Side-chain edits in a minibinder for ribosomal protein uL18

The target was the bacterial large ribosomal subunit protein uL18.

Target sequence: MAKEKNASRMRTVRHLRLRKKVLGSTERPRLSVFRSSKNIYAQVIDDAKGTTLVSSSSKIAGEGTTKILVAESVGADIAKKCKEKGITTIVFDRGGYKYHGRVKALAEAARTNGLVF

Starting binder sequence: SKKEEREEEVTMKHIKLENMLVKLFKRLRESGILSDEEVDRMRRRADRLLHEEYEKEIEKIKNQ

A model of the two together, with the target as the first chain:
């Protein structure tokens, strides 16, 4: 019976799943979001190269009378910048935020504007 | 307001810290000192801790 030897193997499998879900790659960069009471910020990061490929925020691209509408405009802007660089497929990193409110609005607007995730 | 400005400062600090972590872990991976799996595990833990500290700092400001 090799069940206890398999514990090390199971750790390796969990690592691969976590890496796949958390980190971006050159082929699927990571869309990372931060928000404050006033603003929302987005970056698309190539974790393998250690570089930010594009960025946007409500200070640059914010349009709208509500924070939800502003977040939607940031999502549209980040998607536009991605398309200009030939980036279509990304991994969404909601960090510790719930997929809700402004974070959801940003993500859904990015998806609507052509990003696949 | 002053609370909103402090929140903004904390948020900008954490964005800079995230960018620093990305560069640090790229260098760590390139060094070959740790396996890719160990680097990924450390990176995920660092990301979690950074976000927890961010949430704590924001909560402090809201409670002032």
């Amino acid at each position: 019976m090799a069940k206890e030897k398999n514990a090390s193997r199971m750790r390796t499998v969990r690592h691969l799943r976590l890496r796949k879900k958390v980190l971006g790659s050159t082929e699927r960069p990571r869309l990372s979001v931060f928000r404050s009471s006033k603003n929302i910020y987005a970056q698309v990061i190539d974790d393998a190269k250690g570089t930010t490929l594009v960025s946007s925020s409500s200070k640059i691209a914010g349009e709208g009378t509500t924070k939800i509408l502003v977040a939607e405009s940031v999502g549209a802007d980040i998607a536009k910048k991605c398309k200009e660089k030939g980036i279509t497929t990304i991994v969404f990193d909601r960090g510790g935020y719930k997929y809700h409110g402004r974070v959801k609005a940003l993500a859904e607007a990015a998806r609507t504007n052509g990003l696949v995730f | 307001s002053k609370k909103e400005e402090r929140e903004e400062e904390v948020t900008m600090k954490h964005i800079k810290l995230e960018n620093m972590l990305v560069k640090l872990f790229k260098r760590l991976r390139e060094s070959g000192i740790l396996s890719d799996e160990e680097v990924d595990r450390m990176r995920r833990r660092a990301d979690r801790l950074l976000h927890e500290e961010y949430e704590k700092e924001i909560e402090k400001i809201k409670n002032q």

All structures and binding outcomes below are computational predictions, and none was measured.

Round 1. Changing binder glutamate 7 to glutamine and glutamate 18 to lysine, both in the first helix, sharply decreased predicted affinity. Glu7 had hydrogen-bonded to target Ser37, while Glu18 had paired with target Arg30 and hydrogen-bonded to Ser32. Lysine may have been repelled by that arginine, but no reliable pose remained to examine. Both edits were dropped.

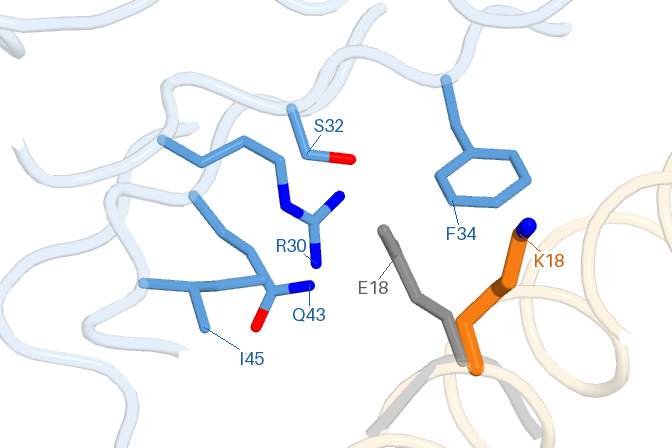
Glutamate 18 to lysine, overlaid on the earlier pose, with the old side chain gray, the new one orange and target Arg30, Ser32, Phe34, Gln43 and Ile45 blue. In every panel, a dashed line is a polar contact in that particular model; the text goes by what most predictions agree on, which may be fewer bonds.

Round 2. With valine 22 to threonine and arginine 29 to tyrosine, the modelled interaction became far weaker, and neither was kept. Binder Val22 had rested against target Ile45 and Gly50, whereas Arg29 only grazed Leu23. A hydroxyl may suit that nonpolar contact poorly, although the variant's placement was too uncertain to tell.

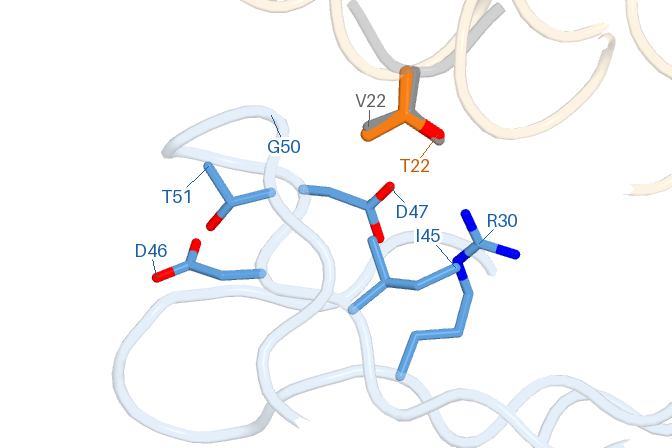
Valine 22 to threonine, with target Arg30, Ile45 and Gly50.

Round 3. Glutamate 8 to lysine and glutamate 37 to valine brought a large fall in predicted affinity and were discarded. Binder Glu8 had formed a salt bridge with target Lys59 and hydrogen bonds with Ser36, Asn39 and Tyr41; Glu37 had no stable partner. Charge reversal beside Lys59 was the likelier cause, though no dependable pose emerged.

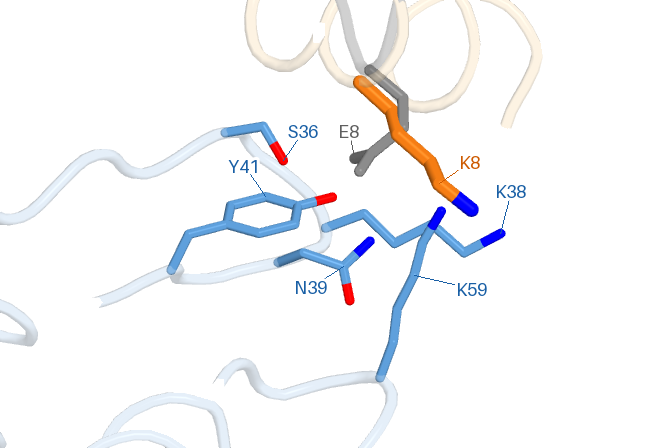
Glutamate 8 to lysine, overlaid on the earlier pose, with target Asn39, Tyr41 and Lys59.

Round 4. Glutamate 18 to glutamine and arginine 29 to lysine made the modelled interaction much stronger, and both entered the working design. Binder Gln18 retained the contacts with target Ser32 and Phe34, adding a hydrogen bond to Gln43 and packing against Ile45. The neutral amide plausibly relieved repulsion from target Asp93, while binder Asp47 took over the salt bridge to Arg30. Lys29 made no lasting contact, but its contribution was not isolated.

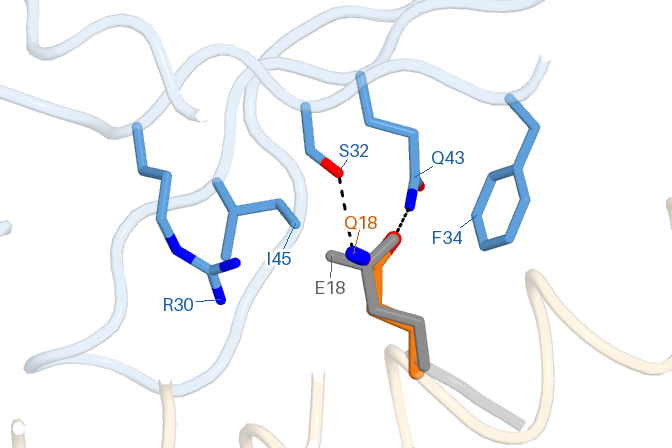
Glutamate 18 to glutamine, with target Arg30, Ser32, Phe34, Gln43 and Ile45.

Round 5. Predicted affinity decreased with glutamine 18 to valine and tyrosine 54 to methionine, so neither was retained. Unable to hydrogen-bond through its side chain, binder Val18 kept only the contact with target Phe34. On the second helix, Tyr54 had lain against target Phe34 and Arg35, whereas methionine merely brushed Tyr97. The binder shifted, and either loss could have mattered.

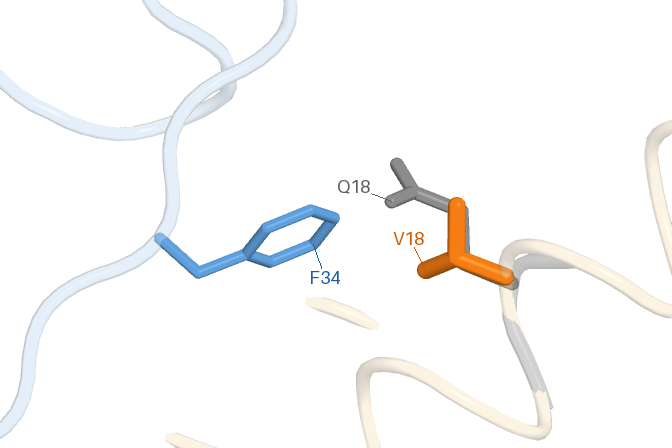
Glutamine 18 to valine, with the old binder overlaid on the new pose beside target Phe34.

Round 6. Aspartate 40 to tyrosine and tyrosine 54 to glutamate greatly weakened the modelled interaction and were set aside. Binder Tyr40 kept the contact with target Leu23 and also reached Arg19, hydrogen-bonding to its backbone. Glu54 hydrogen-bonded to target Tyr97 but gave up Phe34 and Arg35. As in round 5, losing the aromatic ring's packing may have been costly.

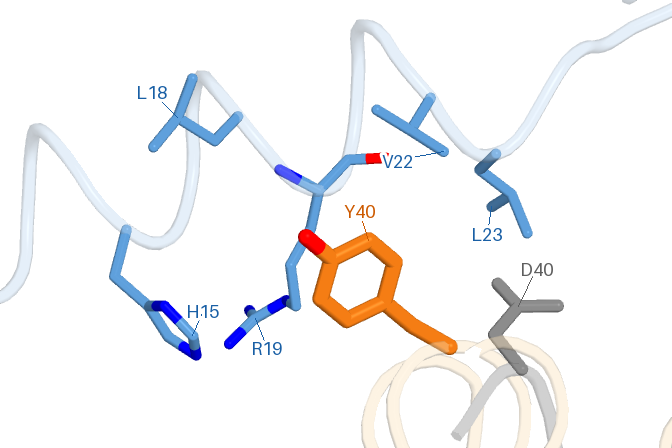
Aspartate 40 to tyrosine, with target Arg19 and Leu23.

Round 7. Glutamate 8 to aspartate, together with aspartate 36 to proline, increased predicted affinity, and both joined the working design. The shorter binder Asp8 preserved the salt bridge to target Lys59 and restored a hydrogen bond to Tyr41. Position 36 had no steady target contact before or after. Proline might have stabilized the start of the second helix, so the gain could not be assigned to one edit.

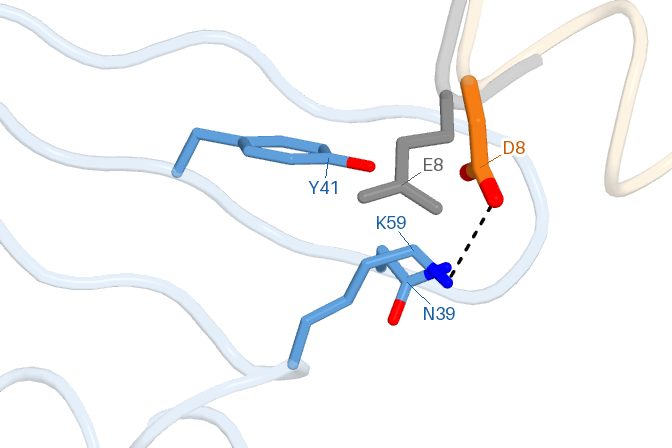
Glutamate 8 to aspartate, with target Asn39, Tyr41 and Lys59.

Round 8. The modelled interaction weakened after threonine 11 to leucine and asparagine 19 to leucine, and both were dropped. Binder Leu11 added target Phe34 to the existing Tyr41 contact, but Asp8 and Met12 lost their interactions with Tyr41. Asn19 had hydrogen-bonded to target Gln43 and Thr52, which leucine scarcely touched. Extra hydrophobic packing apparently did not make up for these losses.

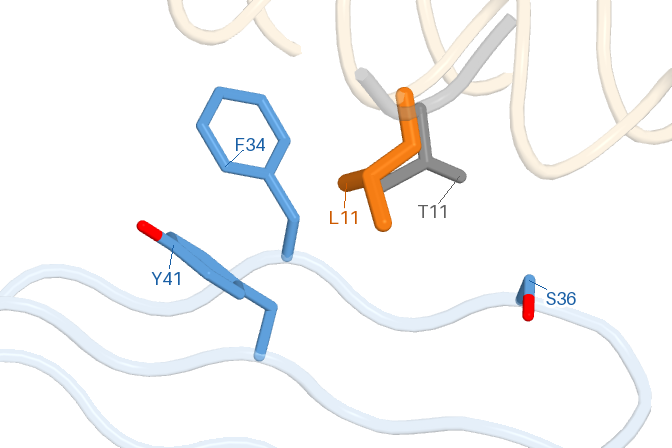
Threonine 11 to leucine, with target Phe34, Ser36 and Tyr41.

Round 9. Threonine 11 to valine and isoleucine 58 to glutamate lowered predicted affinity steeply, leaving the working design unchanged. Binder Val11 also reached both target Phe34 and Tyr41, while position 58 remained peripheral. Elsewhere, binder His51 lost its hydrogen bond to the target Val33 backbone, and Glu7 its packing against Ser36 and Ser37. The edited residues' own contacts did not explain the fall.

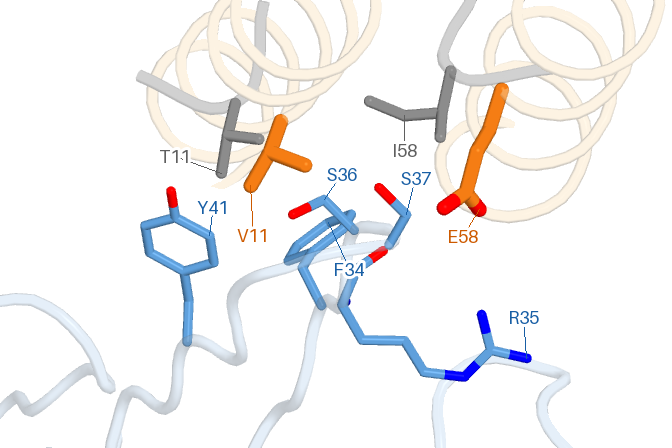
Threonine 11 to valine and isoleucine 58 to glutamate, with target Phe34, Arg35, Ser36, Ser37 and Tyr41.

Round 10. A much weaker modelled interaction followed aspartate 40 to glutamate and histidine 51 to methionine, and neither was kept. Either acid at binder position 40 only grazed target Leu23. His51 had hydrogen-bonded to the target Val33 backbone and nestled against Phe34, Gly95 and Tyr97; methionine retained only Gly95. The binder moved and its Gln18 lost both hydrogen bonds, suggesting that histidine helped hold it in place.

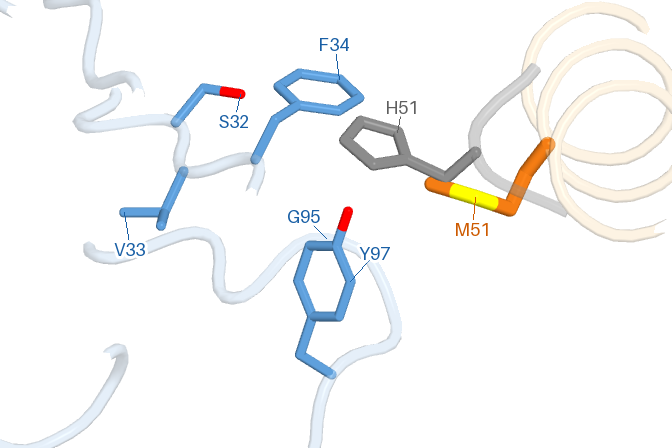
Histidine 51 to methionine, with target Val33, Phe34, Gly95 and Tyr97.

Round 11. Isoleucine 15 to valine and valine 22 to methionine decreased predicted affinity heavily and were discarded. Binder Ile15 had spanned target Phe34 and Tyr41. Valine may have been too short there, or methionine too long against target Ile45 and Gly50; without a credible pose, both explanations remained open.

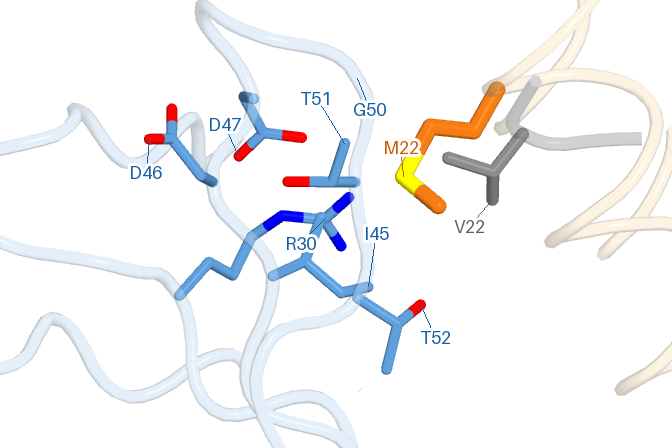
Valine 22 to methionine, with target Ile45, Gly50 and Thr52.

Round 12. With valine 22 to lysine and lysine 26 to glutamine, the modelled interaction weakened drastically, and both were abandoned. Binder Lys26 had lain along target Ala48, Lys49 and Gly50, and Lys22 introduced a charge where valine had met Ile45. As with threonine and methionine at 22, no trustworthy pose resulted, suggesting a need for a compact nonpolar residue.

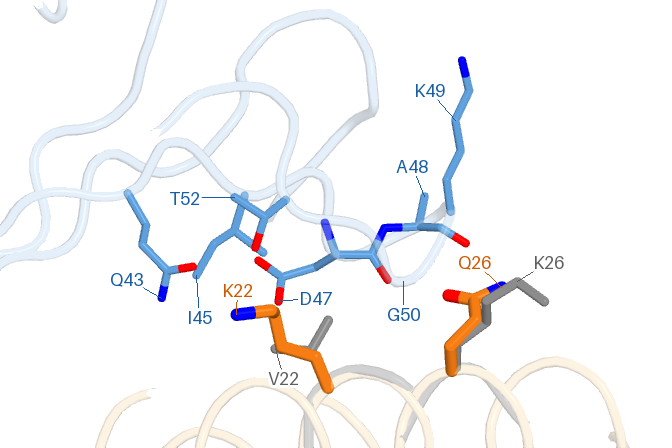
Valine 22 to lysine and lysine 26 to glutamine, overlaid on the earlier pose, with target Ile45, Ala48, Lys49 and Gly50.

Round 13. Glutamine 18 to glutamate and histidine 51 to arginine cut predicted affinity sharply and were not retained. Binder Glu18 regained the salt bridge with target Arg30, but lost Gln43 and Ile45 and again sat near the like-charged Asp93. Arg51 hydrogen-bonded to target Tyr97 and the Gly95 backbone while giving up Val33 and Phe34. These new polar contacts were seemingly poor substitutes.

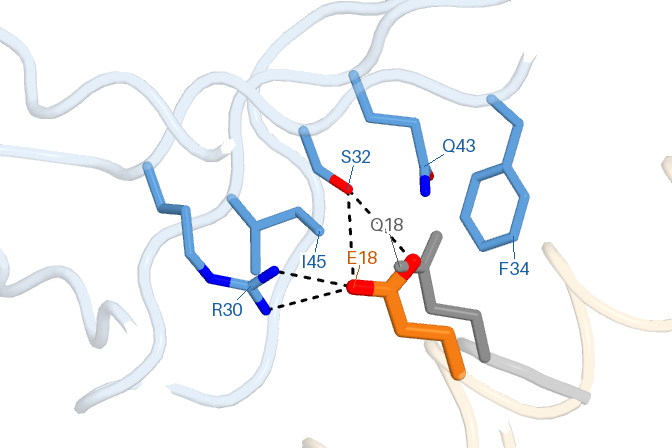
Glutamine 18 to glutamate, with target Arg30, Ser32, Phe34, Gln43 and Ile45.

Round 14. Glutamate 4 to aspartate and histidine 14 to alanine strengthened the modelled interaction, and the working design took both. Binder Glu4 had hydrogen-bonded to target Asn39, whereas aspartate formed a salt bridge with neighbouring Lys38. Ala14 still touched target Phe34, as histidine had. Charge pairing, reduced crowding or both may have helped.

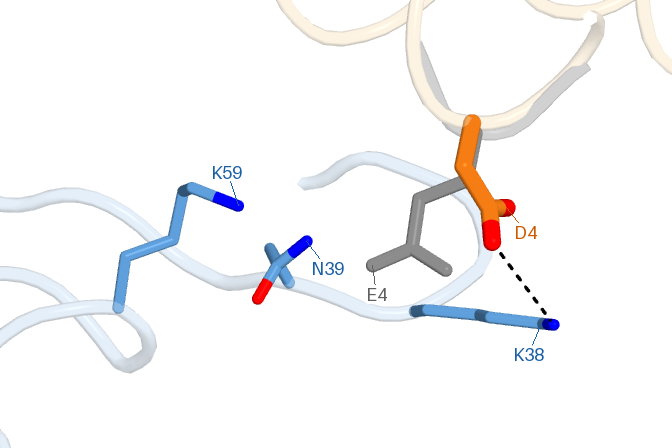
Glutamate 4 to aspartate, with target Lys38, Asn39 and Lys59.

Round 15. Methionine 12 to tryptophan and lysine 26 to tyrosine left predicted affinity essentially unchanged and were not adopted. Binder Trp12 lost methionine's contact with target Tyr41, while Tyr26 covered the same Ala48, Lys49 and Gly50 as lysine. Both positions appeared tolerant, unless their effects cancelled.

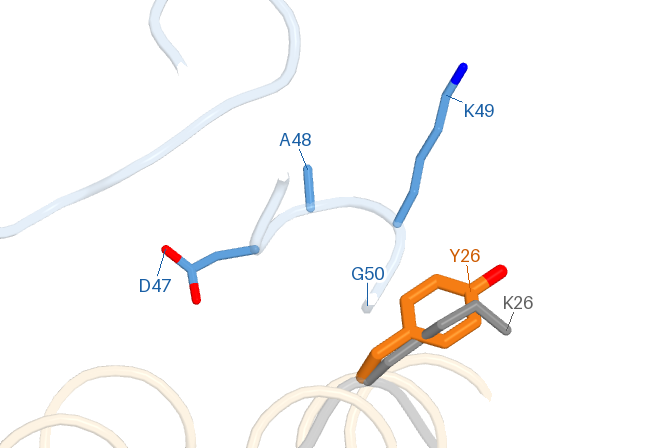
Lysine 26 to tyrosine, with the old binder overlaid on the new pose beside target Ala48, Lys49 and Gly50.

Round 16. Predicted affinity fell substantially with histidine 51 to leucine and isoleucine 58 to arginine, and both were dropped. Binder Leu51 packed against target Phe34 and Gly95 but lost Tyr97 and, like the other replacements at 51, the Val33 hydrogen bond. Arg58 reached target Ser36 but lay near the positive Arg35, probably adding repulsion.

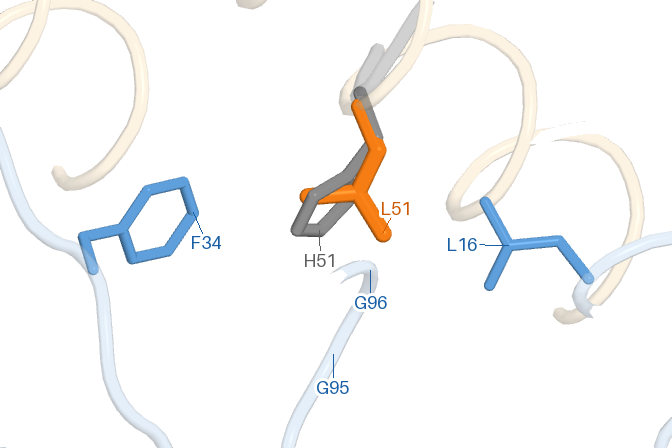
Histidine 51 to leucine, with the old binder overlaid on the new pose beside target Phe34 and Gly95.

The best design overall came from round 14 and carried Asp4, Asp8, Ala14, Gln18, Lys29 and Pro36. Its interface was modelled with confidence, and its predicted affinity was far higher than at the start.

Final binder sequence: SKKDEREDEVTMKAIKLQNMLVKLFKRLKESGILSPEEVDRMRRRADRLLHEEYEKEIEKIKNQ

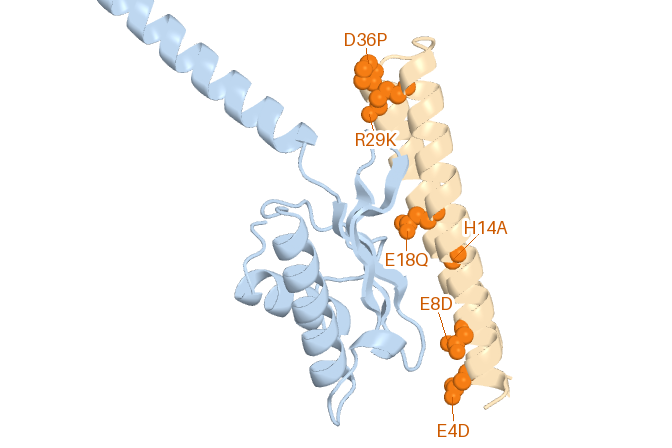
The final complex, with the target pale blue, the binder pale orange and side chains differing from the start as orange spheres.

Although edits were always paired, the predictions favored a consistent arrangement. On the binder's first helix, short acids at 4 and 8 met target Lys38 and Lys59, and Glu7 hydrogen-bonded to Ser37. Thr11, Ala14 and Ile15 covered the target strand residues Phe34 and Tyr41. Neutral amides at 18 and 19 suited target Ser32, Gln43 and Thr52, and a compact valine at 22 suited Ile45 and Gly50. On the second helix, Asp47 paired with target Arg30, His51 combined ring packing with a hydrogen bond to the Val33 backbone, and Tyr54 lay against Phe34 and Arg35.

The predictions disfavored designs with a positive charge at binder position 8 or 58, either charge at 18, or hydrophobic replacements at 11, 18 or 19. Every tested substitute for Val22, His51 or Tyr54 also came with lower predicted affinity.